Antibody mutations at a loop of a bacterial HTH HARE-type domain

A glutamate projects from a loop of the target, a bacterial HTH HARE-type domain-containing protein, to meet both the heavy and light chains of an antibody Fv. The end of a helix and neighbouring strands complete the site.

Target sequence: MDIKEKSIYAVSLLKEAILEVIKQNPEGIINNEIARLLKLESDFEGNQKNYLSWSVVGLLVNEGKVKYKKVGSRKLYFIG

Starting Fv: VH: QVQLVQSGAEVKKPGASVKVSCKAFGYTFTDGYMHWVRQAPGQGLEWVGWIYLDDGDTNYAQKFQGRVTMTRDTSISTAYMELSRLRSDDTAVYYCARLDLEEDYFYIWGQGTMVTVSS VL: DIQMTQSPSSVSASVGDRVTIACRASESNELGTNWYQQRPGKAPQLLIYAASKLQSGVPSRFSGSGSGTDFTLTINSLQPEDFATYYCQQSVSGRWTFGGGTKLEIK

Folding the sequences together gives this model.
């Protein structure tokens, strides 16, 4: 498997895991909780922004597999 | 507009099984989950579980694990909850409920199905 | 699964009164905390989701709040239609737990 194929595969595995966590939460789930449940917590410059999970969730939203509803300043994610 | 219509009341003997249906109208059936909640007479609400209507995956409350089976038939927009090895304390009203996000964060409930288990 | 303790189990009050109902959860989950109203012989109806967000069409006399594991439903200036049973509910990892309920009765 070449480097490009590895990166595509790694992202696909993250998408599958994130979709499963979202599916198991029919009432919605925020990115920080997705990161916590999948051990995908990520810091940037001393702040836990969870950009790793956030970016993959964004791909799923763009693909129409995940949708969201704003609740205050946070996004609550749902299948679909 | 979305509506959930449940099957009629049932009277069962201990040890039997019951299968309650919940038919969805006016909506794409496979876009979500069906929750089941029961309420014994004069008692509080008790979650039974959910089924994801697209692929049939389920999540059951621990109390009902091994006795409950949730299924769906997408061709007739109907979800089912079957409870086996009935006993008198299974006497309750059984509700189906579905989350609707089109206008707001909102649950649509069926009218309830009374199941009476008596010897 | 989480544990939910709801108090009181019943309240007697008059039209115009202010009532507060408490719910304590074994785990903190503000965004998964909901409140339901149930009239006799009817299915439950969602009032509040995410601890404090009023569902569309719910009167502003209803409010919800929560901090950590402690959540409250407040009804200001009770109306005749508010005499019902109220339930808190939490969803954690997609599994629901209801509080034991609070019956609000006319005094």

All structures here are modelled, and every binding outcome is a prediction drawn from them, not a measurement. Numbering runs sequentially along each chain, making that target glutamate Glu27. Each variant is compared with its parent, the best design so far.

The first variant combines heavy-chain Y33F with light-chain W96N. Tyr33 hydrogen-bonds to the backbone of target Lys23 and rests against Lys23 and Pro26, while Trp96 lies against target Glu27 and hydrogen-bonds to it. Modelled with the target, this variant is seemingly a far weaker binder. No reliable pose emerges. Losing the hydroxyl or the indole could explain this, but their effects cannot be separated.

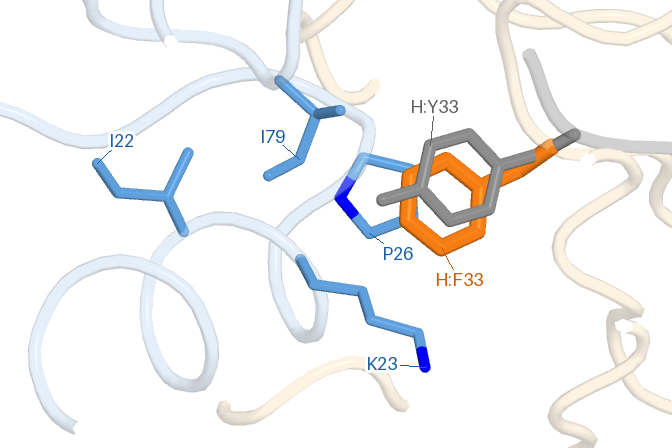
Heavy-chain Y33F is overlaid on the parent's pose near target Lys23 and Pro26, with the old side chain gray, the new one orange and target residues blue. In every panel, a dashed line is a polar contact in that particular model; the discussion ignores those that don't recur across predictions.

Heavy-chain Y33F/F106K comes with light-chain S93V. Tyr33 has its bond to target Lys23, Phe106 has no lasting target contact, and Ser93 only grazes target Gln24 and Asn25. The computed result is probably a large loss in affinity. The model cannot place the antibody with confidence. The missing hydroxyl is again a suspect, though a new charge at position 106 could also disturb CDR-H3.

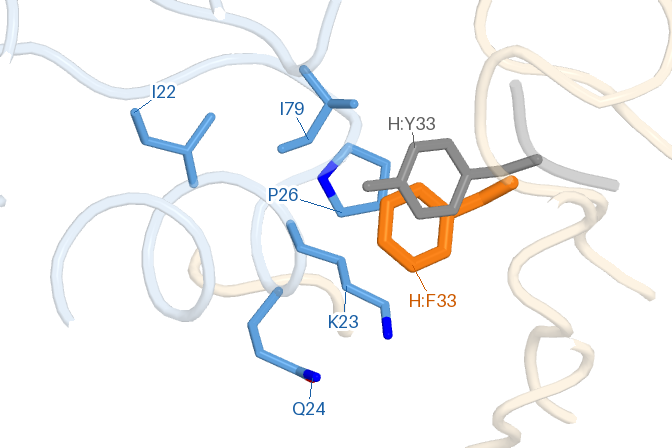
Heavy-chain Y33F is overlaid on the parent's pose beside target Lys23, Gln24 and Pro26.

Heavy-chain D55Y and light-chain G94Q replace an aspartate salt-bridged to target Lys23 and a glycine bonded backbone to backbone with target Gln24. Against the parent, the predicted hold is far looser, with no dependable pose. Tyrosine cannot keep the charge pairing, and glutamine may crowd the close backbone approach.

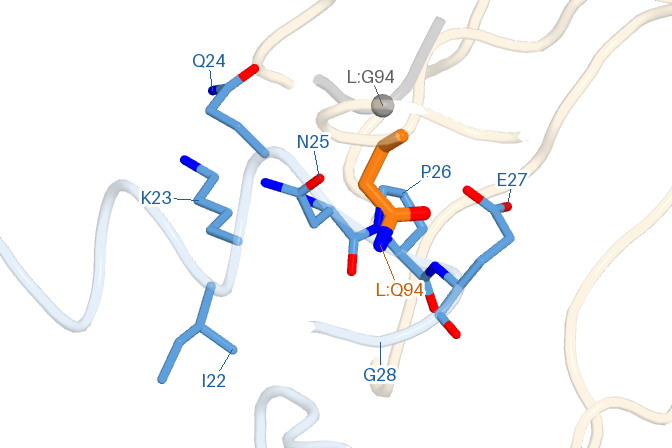
Light-chain G94Q is shown on the parent's pose near target Gln24 and Asn25.

Heavy-chain Y52Q alone replaces a CDR-H2 ring that lies against target Lys23 and Ile79. With it swapped in, the antibody is predicted to be a much weaker binder, and its placement becomes uncertain. The broad ring probably covers the lysine's hydrocarbon stem and the isoleucine in a way that a flexible, polar glutamine cannot.

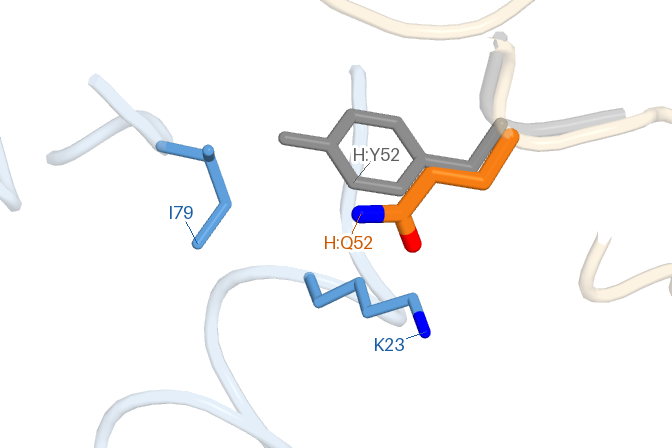
Heavy-chain Y52Q is superimposed on the parent's pose beside target Lys23 and Ile79.

Heavy-chain Y33K/Y105W is joined by light-chain L31F. Tyr33 sits on target Lys23 and Pro26, Tyr105 bonds to the target Glu27 backbone and touches Lys69 and Phe78, and Leu31 meets target Ile30 and Arg74. These mutations sharply decrease predicted affinity and leave no trustworthy pose. A lysine beside target Lys23 may be repelled, and the larger rings may fit poorly.

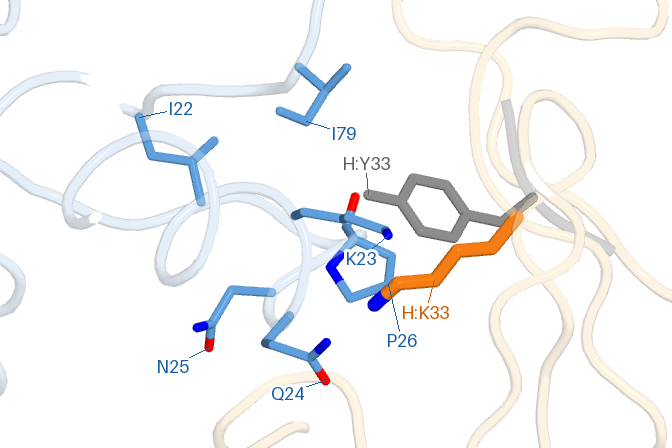
Heavy-chain Y33K is overlaid on the parent's pose near target Lys23, Pro26 and Ile79.

Heavy-chain L99Y changes a CDR-H3 leucine that touches target Phe78. In the modelled complex, the variant appears to be a weaker binder. Tyr99 still touches Phe78, and the light-chain Gly94 backbone gains a hydrogen bond to target Asn25, but light-chain Leu31 leaves target Arg74. The larger side chain may shift the antibody's seating.

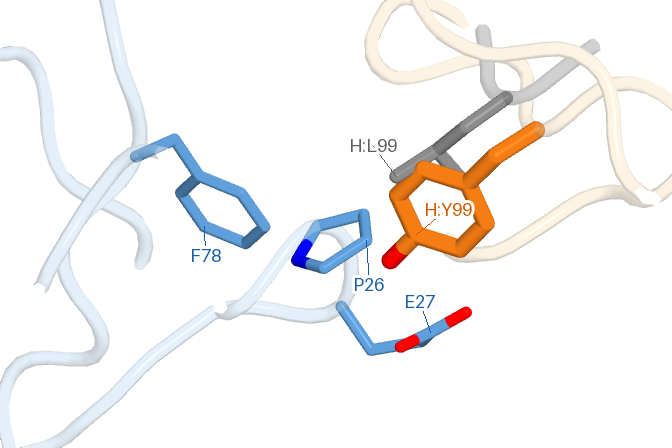
Heavy-chain L99Y is shown with target Pro26, Glu27 and Phe78.

Heavy-chain W50N/D55Y/Y105I alters the tryptophan covering target Gln24 and Pro26, the aspartate paired with target Lys23, and the tyrosine bonded to the target Glu27 backbone. The prediction points to a large loss in affinity. No pose is well supported. Aromatic surface, a charge and a hydroxyl disappear together, so none can be blamed alone.

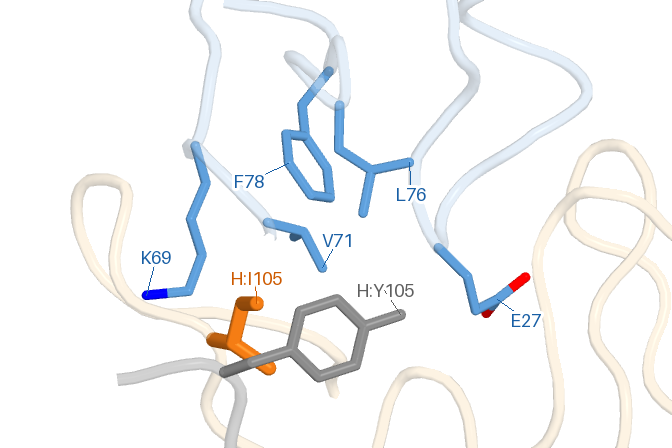
Heavy-chain Y105I is placed on the parent's pose near target Glu27, Lys69 and Phe78.

Heavy-chain D104Q accompanies light-chain K53V/G94L. Asp104 skims target Lys69, Lys53 leans on target Val71, and Gly94 bonds to the target Gln24 backbone. Judged against the parent, the computed hold is much looser, and the binding geometry is unresolved. Both Gly94 replacements fare badly, suggesting little room for a side chain, although neither is tested alone.

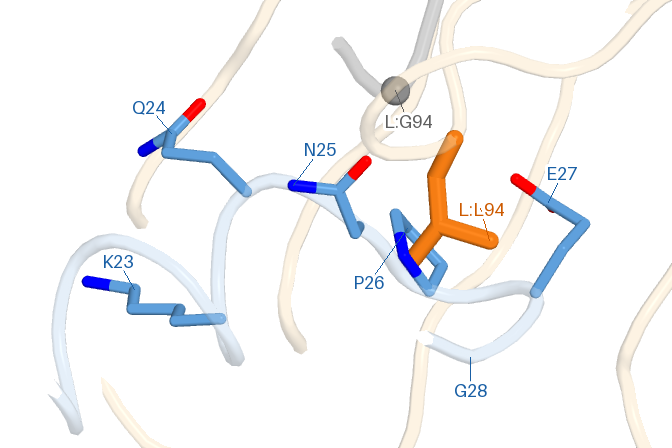
Light-chain G94L is overlaid on the parent's pose beside target Gln24, Asn25 and Pro26.

Heavy-chain F106T and light-chain G32F change residues in CDR-H3 and CDR-L1 that have no persistent target contact. With both swapped in, the antibody is predicted to bind more strongly, and it becomes the parent. Phe32 now lies against target Glu27, Gly28 and Leu76, while Thr106 still makes no stable contact. Elsewhere in the light chain, Tyr49 reaches target Val71, Leu31 leaves target Ile30, and Gly94 loses its bond to target Gln24. The new ring plausibly fills vacant space beside the loop, though Thr106 may contribute indirectly.

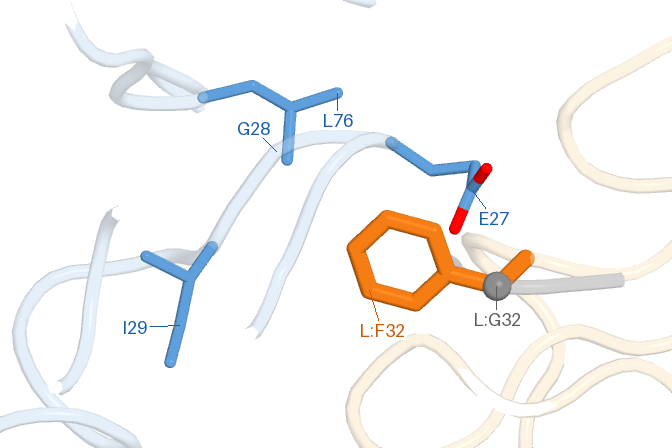
Light-chain G32F is shown with target Glu27, Gly28 and Leu76.

Heavy-chain Y33W comes with light-chain L31M/F32Y. In this parent, Tyr33 still bonds to target Lys23, Leu31 touches target Val71 and Leu76, and Phe32 covers target Glu27, Gly28 and Leu76. Introducing these mutations decreases modelled affinity. Trp33 keeps the backbone bond and adds target Ile79, and Met31 adds target Arg74. Tyr32 hydrogen-bonds to the target Gly28 backbone but packs only against Leu76. Added contacts need not help, and the lost cover over Glu27 may outweigh them.

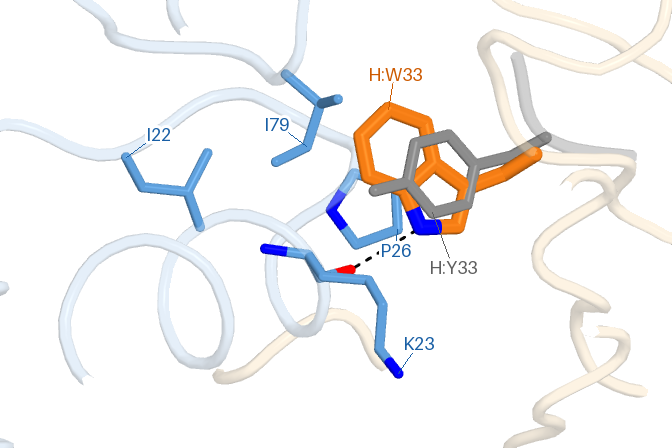
Heavy-chain Y33W is shown with target Lys23, Pro26 and Ile79.

Heavy-chain N59D changes a CDR-H2 asparagine that just brushes target Gln24. As modelled, the variant seems a weaker binder. Asp59 has no consistent target contact, while heavy-chain Tyr52 picks up packing against target Ile79. These contacts do not explain the loss, though extra negative charge near heavy-chain Asp57 and target Glu20 might.

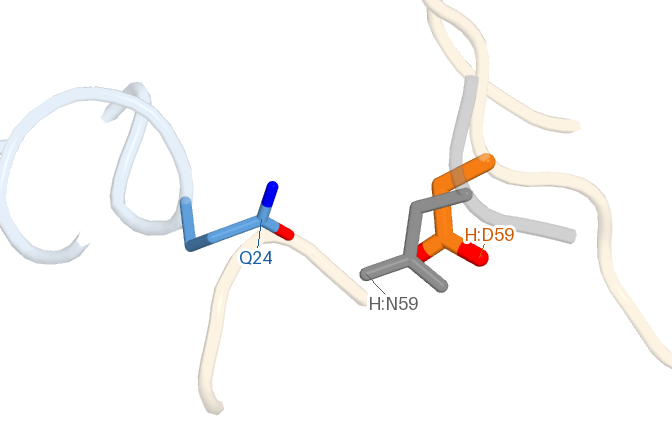
Heavy-chain N59D is shown beside target Gln24.

Light-chain S91T adds a methyl group to a CDR-L3 serine that touches and hydrogen-bonds to target Glu27. The prediction reads as a probable gain in affinity, and the mutation is carried forward. Thr91 touches Glu27 without that hydrogen bond, and the light-chain Gly94 backbone gains one to target Asn25. The branched side chain may fit more snugly or settle the loop, while other donors satisfy the glutamate.

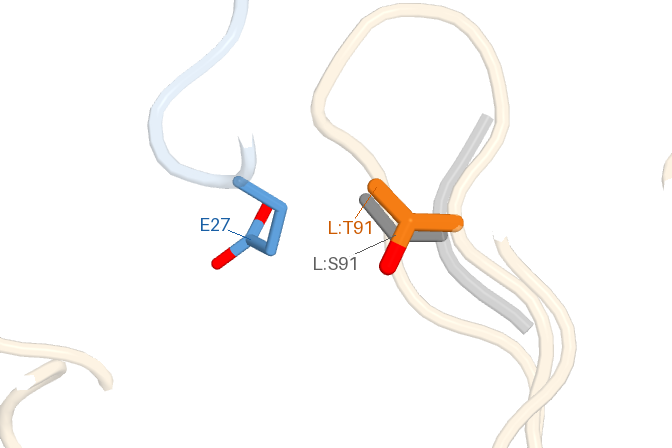
Light-chain S91T is shown beside target Glu27.

Heavy-chain D31E lengthens a CDR-H1 residue with no sustained target contact. The predicted hold is about as firm as the parent's, so the parent stays. Glu31 likewise finds no partner, and keeping the same charge outside the interface presumably changes little.

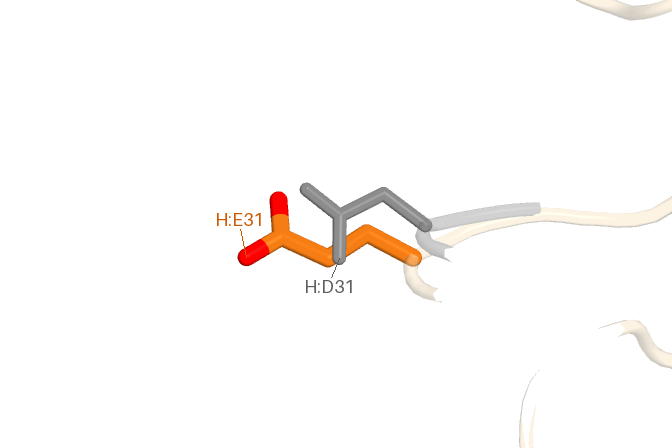
Heavy-chain D31E is shown with no target residue near enough to draw.

Heavy-chain H35Q is combined with light-chain Y49I/K53L. His35 touches target Pro26 and hydrogen-bonds to Glu27, while framework Tyr49 and CDR-L2 Lys53 both meet target Val71. With these swaps, the antibody ends up a stronger predicted binder and becomes the parent. Gln35 keeps the Glu27 bond without the Pro26 contact. Leu53 rests on Val71, Ile49 scarcely reaches it, and light-chain Leu31 no longer packs there. Leucine may suit the nonpolar valine better than lysine does, but no mutation here is isolated.

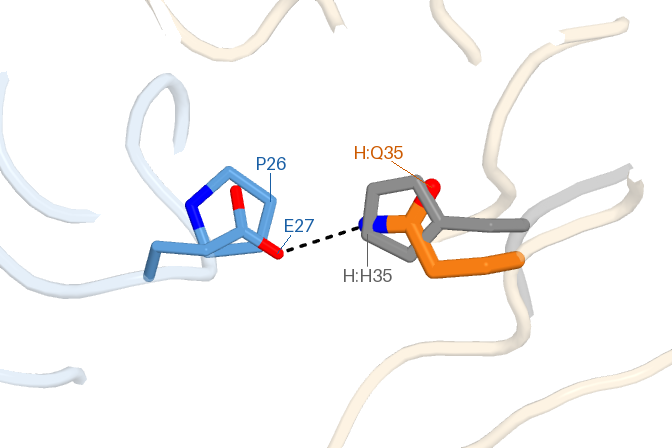
Heavy-chain H35Q is shown with target Pro26 and Glu27.

Heavy-chain Y33R/Y105S replaces the tyrosines bonded to the target backbone at Lys23 and Glu27, whose rings also cover target Pro26 and Phe78, respectively. The pair greatly decreases expected affinity, and the model settles on no convincing pose. Arginine may be repelled by Lys23, and serine is probably too short to stand in for tyrosine.

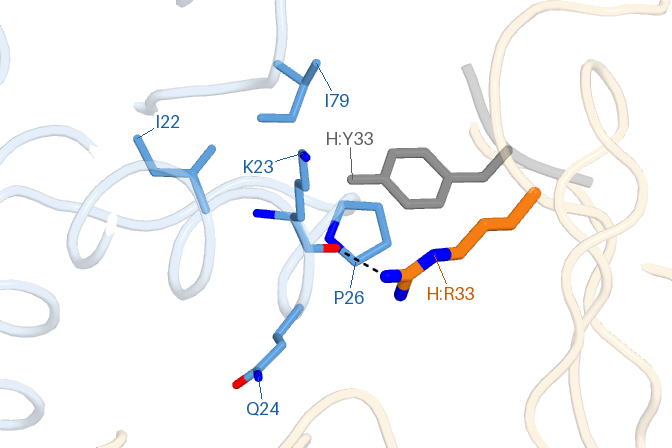
Heavy-chain Y33R is overlaid on the parent's pose near target Lys23, Gln24 and Pro26.

The best design overall carries heavy-chain H35Q/F106T and light-chain G32F/Y49I/K53L/S91T. It has a confidently modelled interface and is predicted to bind far better than the starting Fv.

Final Fv: VH: QVQLVQSGAEVKKPGASVKVSCKAFGYTFTDGYMQWVRQAPGQGLEWVGWIYLDDGDTNYAQKFQGRVTMTRDTSISTAYMELSRLRSDDTAVYYCARLDLEEDYTYIWGQGTMVTVSS VL: DIQMTQSPSSVSASVGDRVTIACRASESNELFTNWYQQRPGKAPQLLIIAASLLQSGVPSRFSGSGSGTDFTLTINSLQPEDFATYYCQQTVSGRWTFGGGTKLEIK

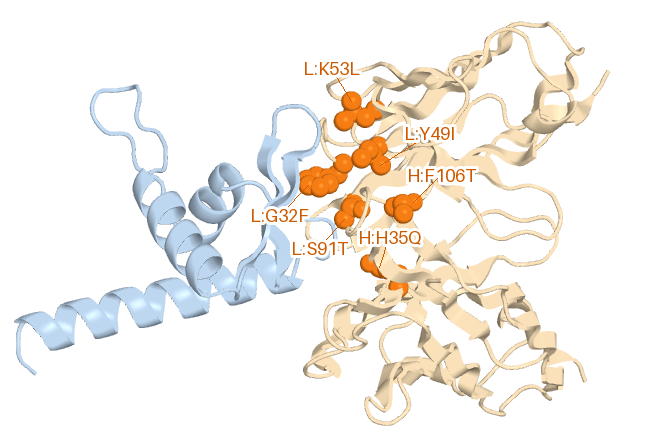
The final complex shows the target in pale blue and the antibody in pale orange, with side chains that differ from the start as orange spheres.

The predictions favor surrounding target Glu27 with hydrogen-bond donors and close packing. Heavy-chain Gln35 and Tyr107 and light-chain Trp96 bond to it, heavy-chain Tyr105 holds its backbone, and light-chain Phe32 and Thr91 lie against it. Around target Lys23, Gln24 and Pro26, they favor aromatic heavy-chain Tyr33, Trp50 and Tyr52, with heavy-chain Asp55 and Asp57 pairing with the lysine. Of that group, only Tyr52 is tested alone. Along the strands, they favor leucines: heavy-chain Leu99 and Leu101 on target Phe78, light-chain Leu31 on target Arg74 and Leu76, and light-chain Leu53 on target Val71.

In the heavy chain, the predictions argue against glutamine at 52, aspartate at 59 and tyrosine at 99. Less directly, through combined mutations, they also discourage replacing heavy-chain Tyr33, especially with a positive charge, replacing heavy-chain Tyr105, or giving light-chain Gly94 a bulky side chain.